Fitting a minibinder to the aromatic face of GldH

How do you cover a surface that is greasy in some places and charged in others? That is the problem posed by this site on the gliding motility lipoprotein GldH from Salibacter. Its strands and loops display aromatic rings among polar and charged side chains, so a binder has to bury those rings without stranding a charge or a hydrogen-bonding group away from water.

The target sequence is: MVRTRNKVLSLLSVVLALSITSCNDNVVFQDSVEMKKTVWHYNEPAEFEFSMKDSINHYDMLVNIRNGTDYAYNNMWLFVTYEYPNDSVFTDTVECPLAYSNGEWIGSGIGDVVDNLVMFKQDVRFPKAGDYKVSIRHGMRNDNLKAVHSIGLRVQHAL

The starting design, a 67-residue helical minibinder, is: MSAEDLALLRKYYSPEQVERLAAAAADPELREQFEELLERVKRADEEGFNEDDQLRFYASVFQQPKP

Computed backbone of the complex, before any changes:
């Protein structure tokens, strides 16, 4: 009885451990910034800070956009500025599709808010372990972009 | 688009961006936005063309109003 239970418990522990590691949280950073009165000013970037423990693993980066159903465009242009530990600054241009060409929202939501999760970096390494800053601005023509509820950043292990 | 215009765009934009801008120049729905971009780039080239404006000018051609 005791030997049989020990083997079963060990097998269950291994299965549970494997399930946890295979199905477990791959998100290493997630946060969001809410826009005052749902207006996103060009000169008020959404700013994020996070730490990376290594320089060899691969990650995906996603932006979370929550827009009102009164948002005027099918897309949103973003400028993503990265500040690396102790040195370099780089800016990427990202085009985020939010609606199909017929105006139907791609994202999902309840009521008058649509939630979008858009991958803009896939399978990338962070070149140094340390603290990173990411600053996201919109690149739309009007400085005051209406109907934006929040902008978020997610960093996750590449799968 | 003239060879002079193309050379100017290549000064500030990547090959991929220039290819997309050239397509916009030929697209009736985007032609007006492209012509506006080209005029702004010509003026900025004479006065100093910062990276922030370079990005915003490019993106402004391709924002898509909902139907």
């Amino acid at each position: 009885m005791v030997r049989t239970r020990n083997k079963v418990l060990s097998l269950l522990s291994v299965v549970l451990a494997l399930s946890i590691t295979s199905c477990n949280d791959n998100v290493v950073f997630q946060d969001s910034v809410e826009m005052k009165k749902t207006v996103w000013h060009y000169n008020e970037p959404a700013e994020f800070e996070f730490s990376m423990k290594d320089s060899i693993n691969h990650y995906d980066m996603l932006v979370n956009i929550r827009n009102g159903t009164d948002y005027a465009y099918n897309n949103m242009w973003l400028f993503v500025t990265y500040e690396y530990p102790n040195d370099s600054v780089f800016t990427d241009t990202v085009e985020c599709p939010l609606a199909y060409s017929n105006g139907e929202w791609i994202g999902s939501g309840i009521g008058d808010v649509v939630d979008n999760l858009v991958m803009f970096k896939q399978d990338v390494r962070f070149p140094k372990a340390g603290d990173y800053k990411v600053s996201i601005r919109h690149g739309m023509r009007n400085d005051n972009l209406k109907a934006v509820h929040s902008i978020g950043l997610r960093v996750q292990h590449a799968l | 688009m003239s060879a002079e215009d193309l050379a100017l765009l290549r000064k500030y934009y990547s090959p991929e961006q220039v290819e997309r801008l050239a397509a916009a120049a030929a697209d009736p729905e985007l032609r007006e936005q492209f012509e506006e971009l080209l005029e702004r780039v010509k003026r900025a080239d004479e006065e100093g063309f910062n990276e922030d404006d370079q990005l915003r000018f490019y993106a402004s051609v391709f924002q898509q109003p909902k139907p």

The binder's fourth helix lies across the target's Trp77 and Phe79, and its tail runs past the target's Tyr73 toward Trp105. All structures and binding effects here come from computer modelling, not experiment. Each step mutates the template, meaning the best design so far, and is compared with it.

The first step changes Arg20 to His in the binder's second helix, and the binder is predicted to bind worse. Arginine forms a salt bridge with the target's Glu95, while histidine, shorter and mostly uncharged, makes no lasting contact. The lost charge pair is the likely cost, and Arg20 stays.

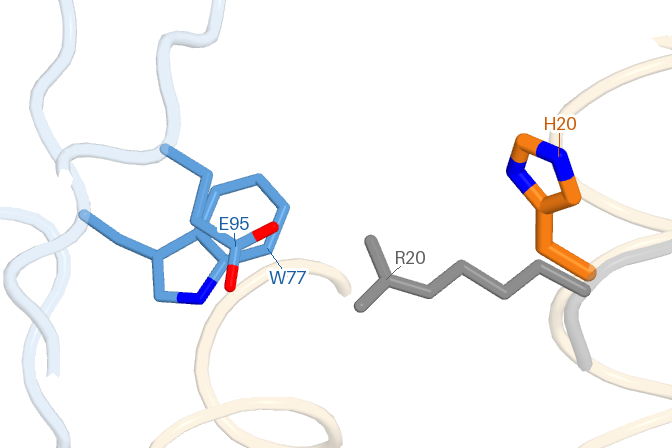
Arg20 to His near the target's Trp77 and Glu95, with the old side chain gray, the new one orange and target residues blue. Throughout, dashed lines are the polar contacts of just the one model drawn; the discussion ignores those that don't recur across predictions.

Following Pro65 to Ala in the tail, the modelled complex is far less stable. Proline rests against the target's Tyr73, and with alanine the binder cannot be placed reliably. Proline also restricts the backbone, so it may hold the tail in shape. The template keeps it.

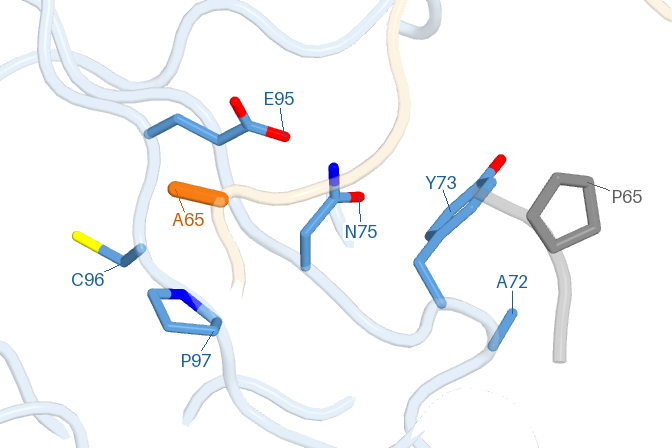
Pro65 to Ala, overlaid on the earlier design's pose, near the target's Ala72, Tyr73 and Asn75.

The neighboring position is changed from Gln64 to Val, with no net effect on predicted binding. Both residues use their backbone to hydrogen-bond with the target's Asn74 and Asn75, which probably explains the tolerance. The binder's Asp52 loses a hydrogen bond to the target's Tyr42, and the mutation is not kept.

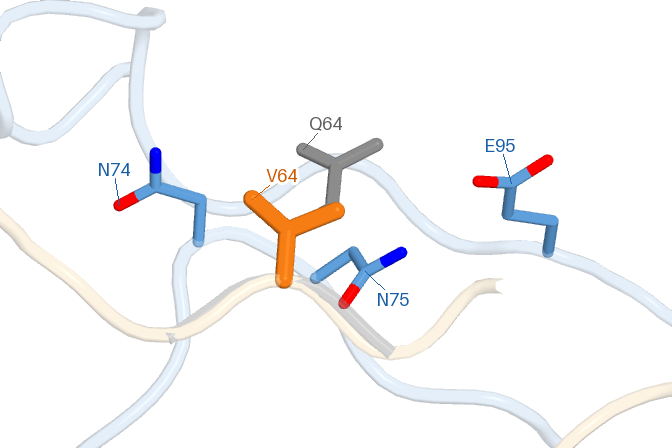
Gln64 to Val beside the target's Asn74 and Asn75.

With Glu51 to Lys in the fourth helix, affinity will probably stay put. Neither side chain holds on to the target, so reversing the charge seems to matter little, despite small contact shifts elsewhere. The template is unchanged.

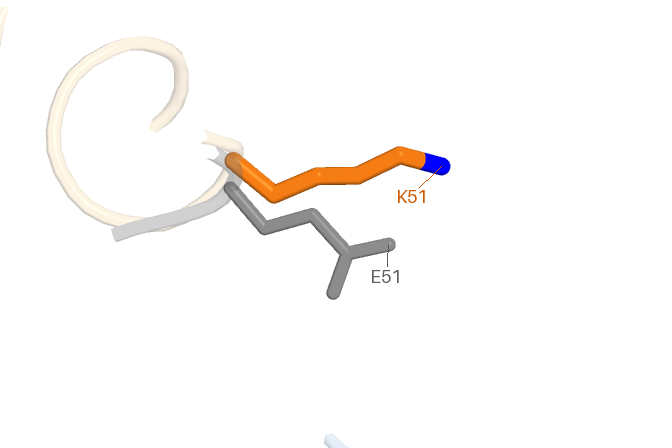
Glu51 to Lys, with no target residue close enough to draw.

Further along that helix, Ala59 becomes Glu, and computed affinity falls sharply. Alanine sits against the target's Trp77, whereas the glutamate variant finds no dependable binding arrangement. Pressing a carboxylate onto an aromatic patch plausibly costs it water without supplying a partner. Ala59 remains.

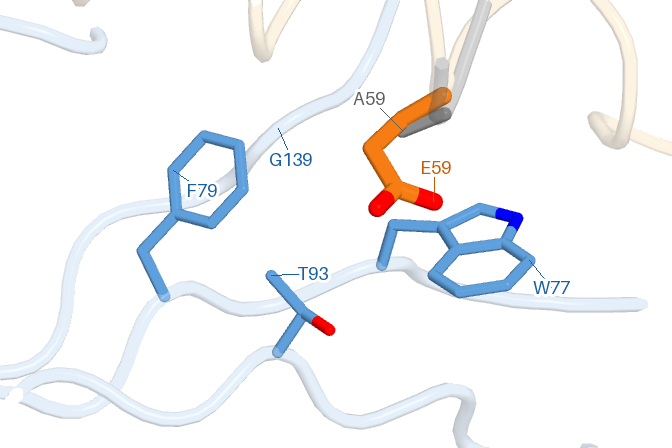
Ala59 to Glu near the target's Trp77, Phe79 and Thr93.

For the binder carrying Lys66 to Trp and Pro67 to Gly, predicted association is strongly disfavored relative to the template. Lys66 lies along the target's Ala72, Tyr73, Asn74 and Trp105 and hydrogen-bonds to the backbone of Ala72 and Gly103, while Pro67 covers the target's Asn102 and Gly103. The variant has no trustworthy placement. A bulky ring, a floppier end or both could be responsible, and both mutations are dropped.

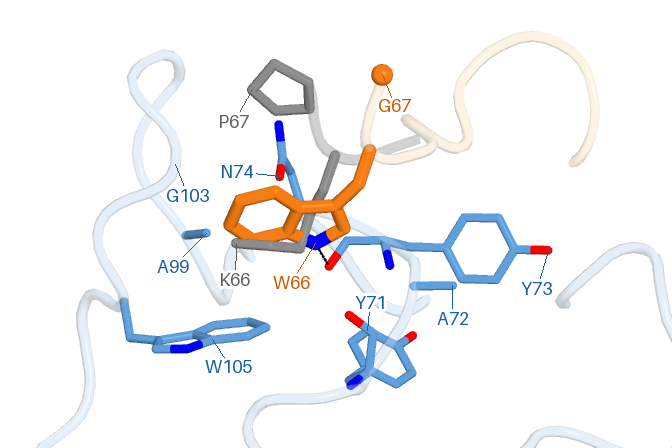
Lys66 to Trp and Pro67 to Gly among the target's Tyr73, Asn74, Gly103 and Trp105.

If Arg20 to Met and Gln63 to Asn are made together, the binder is expected to bind worse. Methionine gives up the salt bridge to the target's Glu95. At the start of the tail, the shorter asparagine still touches the target's Tyr73 and Met140 and bonds to the backbone of Arg141, but no longer packs against that arginine. Either loss could contribute, and neither mutation is kept.

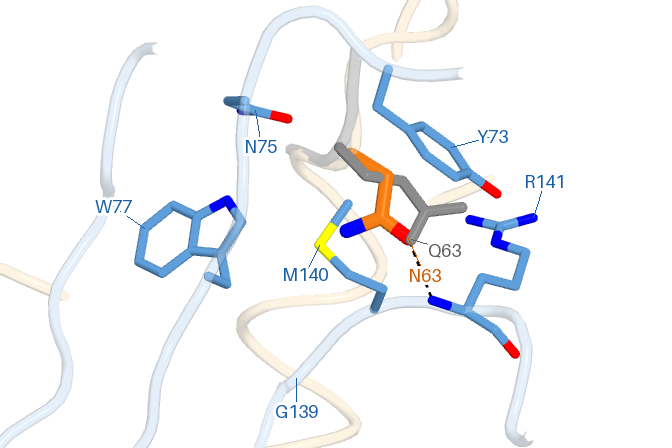
Gln63 to Asn near the target's Tyr73, Met140 and Arg141.

Following Ala59 to Trp, the modelled complex is about equally stable. The large ring extends the contact from the target's Trp77 to Phe79 and Thr93. However, the binder's Arg20 loses its salt bridge, and its Arg56 loses contact with the target's Phe79 and the Met140 backbone. Gains and losses appear to cancel, so alanine stays.

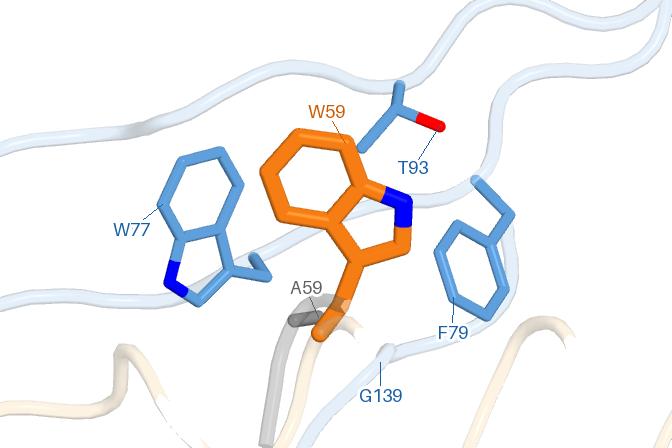
Ala59 to Trp against the target's Trp77, Phe79 and Thr93.

The fourth helix is next changed by Leu55 to Glu and Tyr58 to Phe, and predicted binding is enhanced. Glutamate preserves leucine's contact with the target's Phe79 and adds a hydrogen bond to Thr93. Phenylalanine lies against the target's Trp77 as tyrosine did, without a hydroxyl to accommodate. Their contributions cannot be separated, and both enter the template.

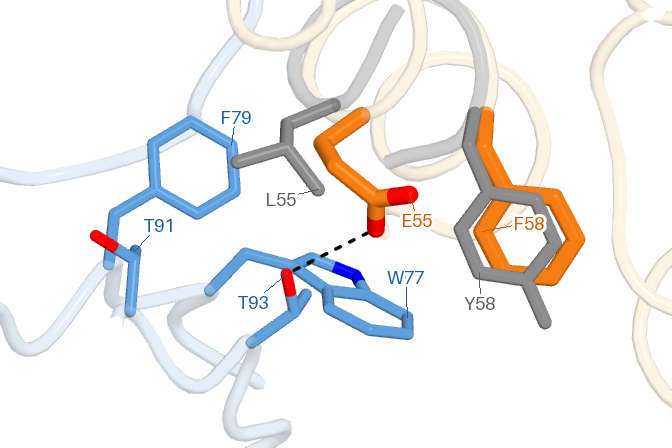
Leu55 to Glu and Tyr58 to Phe over the target's Trp77, Phe79 and Thr93.

With Glu36 to Tyr in the third helix, affinity will probably decrease. A salt bridge to the target's Arg141 gives way to a ring lying against that arginine, and the binder's Gln33 gains a hydrogen bond to it. The ring may fit poorly here, though the contacts alone do not settle the cause. Glu36 stays.

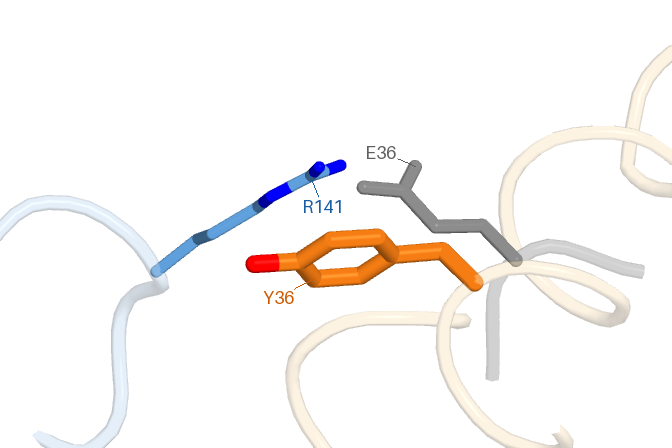
Glu36 to Tyr beside the target's Arg141.

Ser60 becomes Trp in the fourth helix, and computed affinity rises greatly. Serine only grazes the target's Arg141. Tryptophan lies against Met140 and Arg141 and hydrogen-bonds to the backbone of Gly139, while the binder's Ala59 gains a backbone hydrogen bond to the target's Trp77. The indole seems well suited to this loop, offering both a broad face and an NH donor. Trp60 joins the template.

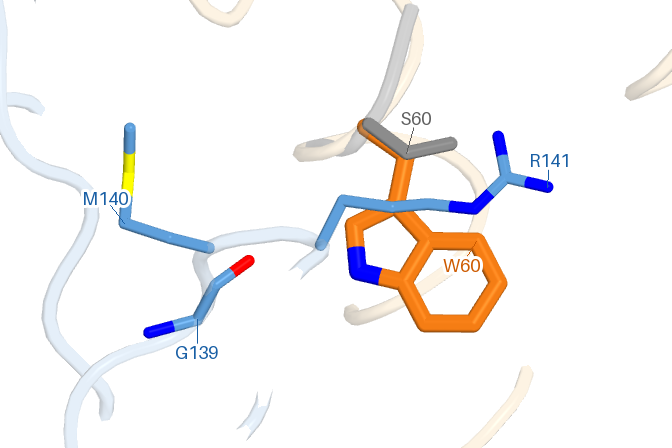
Ser60 to Trp against the target's Gly139, Met140 and Arg141.

For the binder carrying Glu36 to Pro and Pro67 to Ala, predicted association is on par with the template. Proline abandons the salt bridge to the target's Arg141, and alanine trades contact with the target's Asn102 and Gly103 for a light brush with Ser101. Neither original contact looks essential in this template, but the pair is not adopted.

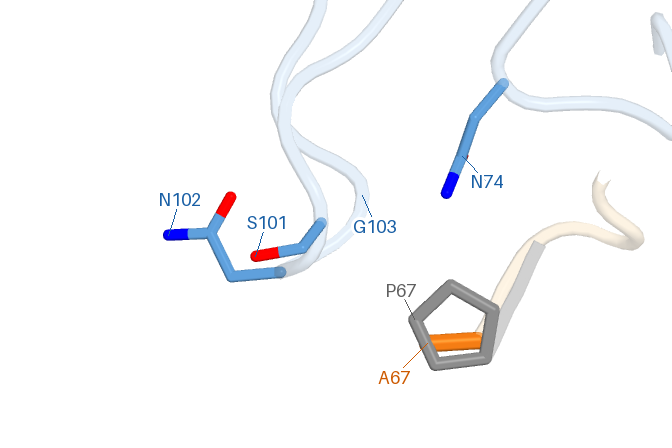
Pro67 to Ala near the target's Ser101, Asn102 and Gly103.

If Arg40 to Ile in the third helix and Phe62 to Ser in the fourth are made, the binder is expected to bind far worse. Isoleucine removes a positive charge from near the target's Arg141, which in principle relieves repulsion. Serine still touches the target's Trp77, but has no ring to cover it. The binder shifts, and its Arg56 loses the target's Tyr42 and a salt bridge to Asp143. The missing ring is a plausible cause, though not an isolated one. Both mutations are discarded.

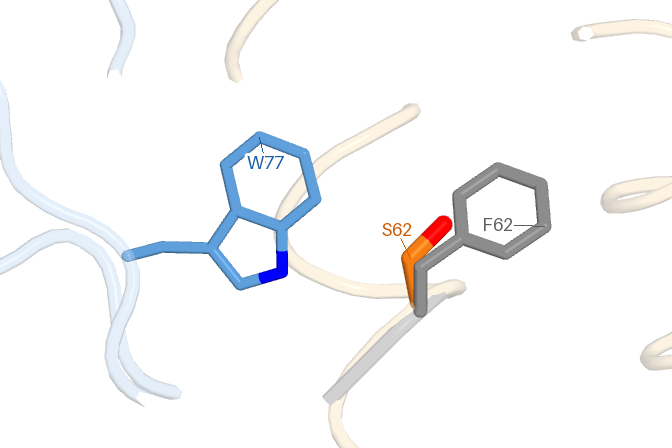
Phe62 to Ser beside the target's Trp77.

Following Glu36 to Gln and Glu55 to Asn, the modelled complex is about as stable as before. Glutamine replaces the salt bridge to the target's Arg141 with a hydrogen bond. Asparagine keeps the contact with the target's Phe79 but loses the bond to Thr93. Neither negative charge seems indispensable, and the template stands.

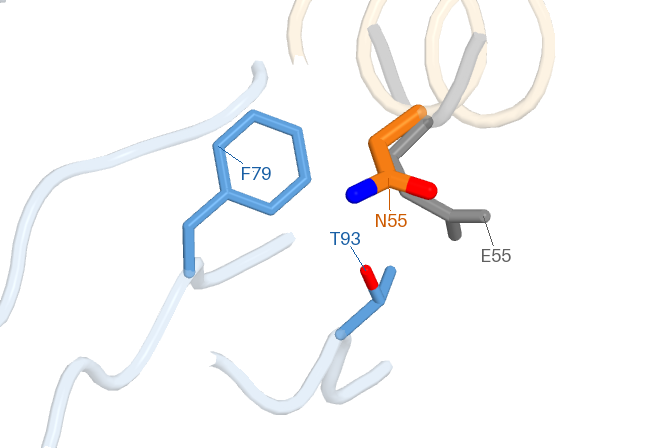
Glu55 to Asn near the target's Phe79 and Thr93.

The binder is changed by Phe58 to Ile, and predicted binding is impaired. Phenylalanine rests on the target's Trp77, while isoleucine makes no stable contact. Hydrophobicity alone is apparently insufficient without the reach of a ring, so Phe58 is retained.

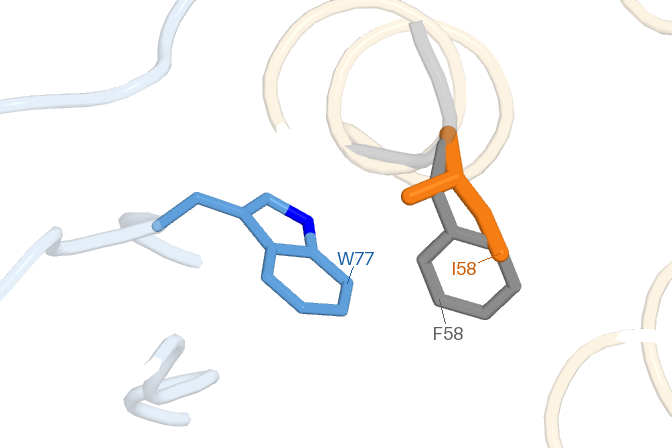
Phe58 to Ile beside the target's Trp77.

With Glu36 to Gln and Ala59 to Phe, affinity will probably drop steeply. The template pairs Glu36 with the target's Arg141 and sets Ala59 against Trp77, but the variant cannot be positioned with confidence. Gln36 was tolerated in another pair, so suspicion falls on phenylalanine. Size alone is no explanation, since tryptophan once fit here, although Trp60 may since have reduced the room. Neither mutation is kept.

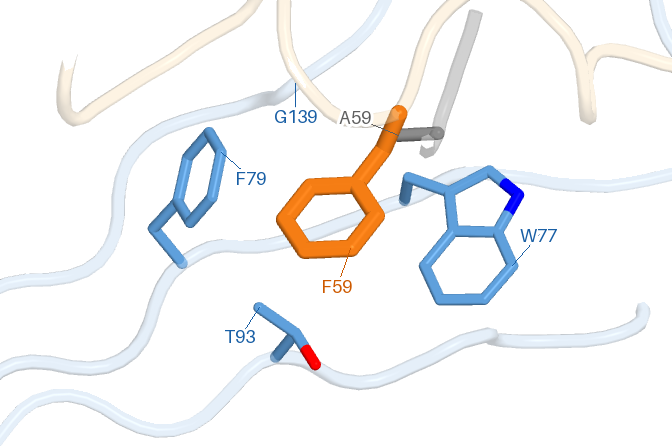
Ala59 to Phe near the target's Trp77, Phe79 and Gly139.

Glu55 becomes Arg and Gln63 becomes Ile, and computed affinity rises. Arginine gives up the hydrogen bond to the target's Thr93 and lies along Phe79 and Thr91. Isoleucine loses glutamine's bond to the target's Arg141 backbone, but packs against that residue as well as Tyr73 and Met140. Better packing may outweigh the lost bonds, though neither mutation can claim the credit alone. Both are carried forward.

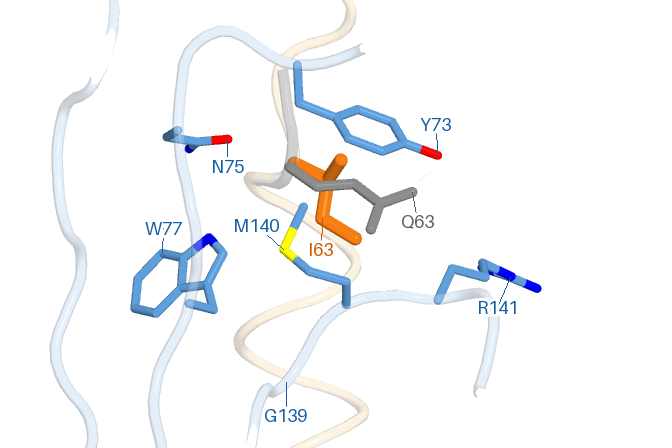
Gln63 to Ile among the target's Tyr73, Met140 and Arg141.

This last template is the best design overall, predicted to bind far better than the start and with a confidently modelled interface. It carries Leu55 to Arg, Tyr58 to Phe, Ser60 to Trp and Gln63 to Ile.

Its sequence is: MSAEDLALLRKYYSPEQVERLAAAAADPELREQFEELLERVKRADEEGFNEDDQRRFFAWVFIQPKP

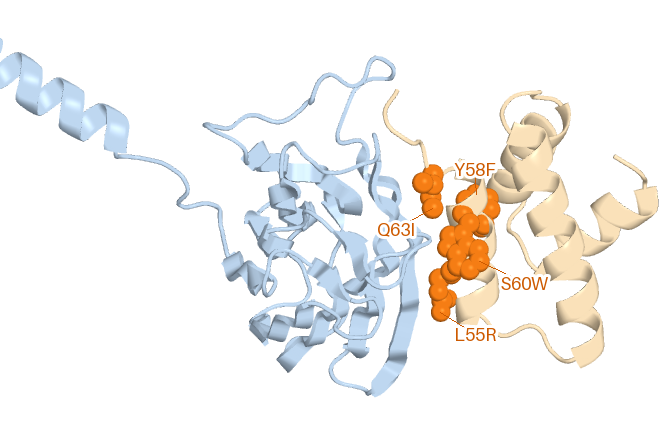
The whole final complex, with the target pale blue, the binder pale orange and side chains that differ from the start as orange spheres.

What the predictions favor is a fourth helix that covers the target's aromatic strands and the loop beside them. They favor rings at binder positions 58 and 62 against the target's Trp77, tryptophan at 60 against its Met140 and Arg141, and small alanine at 59. Isoleucine at 63 works alongside arginine at 55, a position where varied side chains can rest on the target's Phe79. Around this core, the best design keeps Arg20 paired with the target's Glu95 and Arg56 with its Asp143. Its tail retains Pro65, backbone hydrogen bonds from position 64, and Lys66 reaching the target's Trp105.

The predictions argue against glutamate at 59, tyrosine at 36, histidine at 20, isoleucine at 58 and alanine at 65. Serine at 62, phenylalanine at 59 and tryptophan at 66 also look risky, though each appears only alongside another mutation.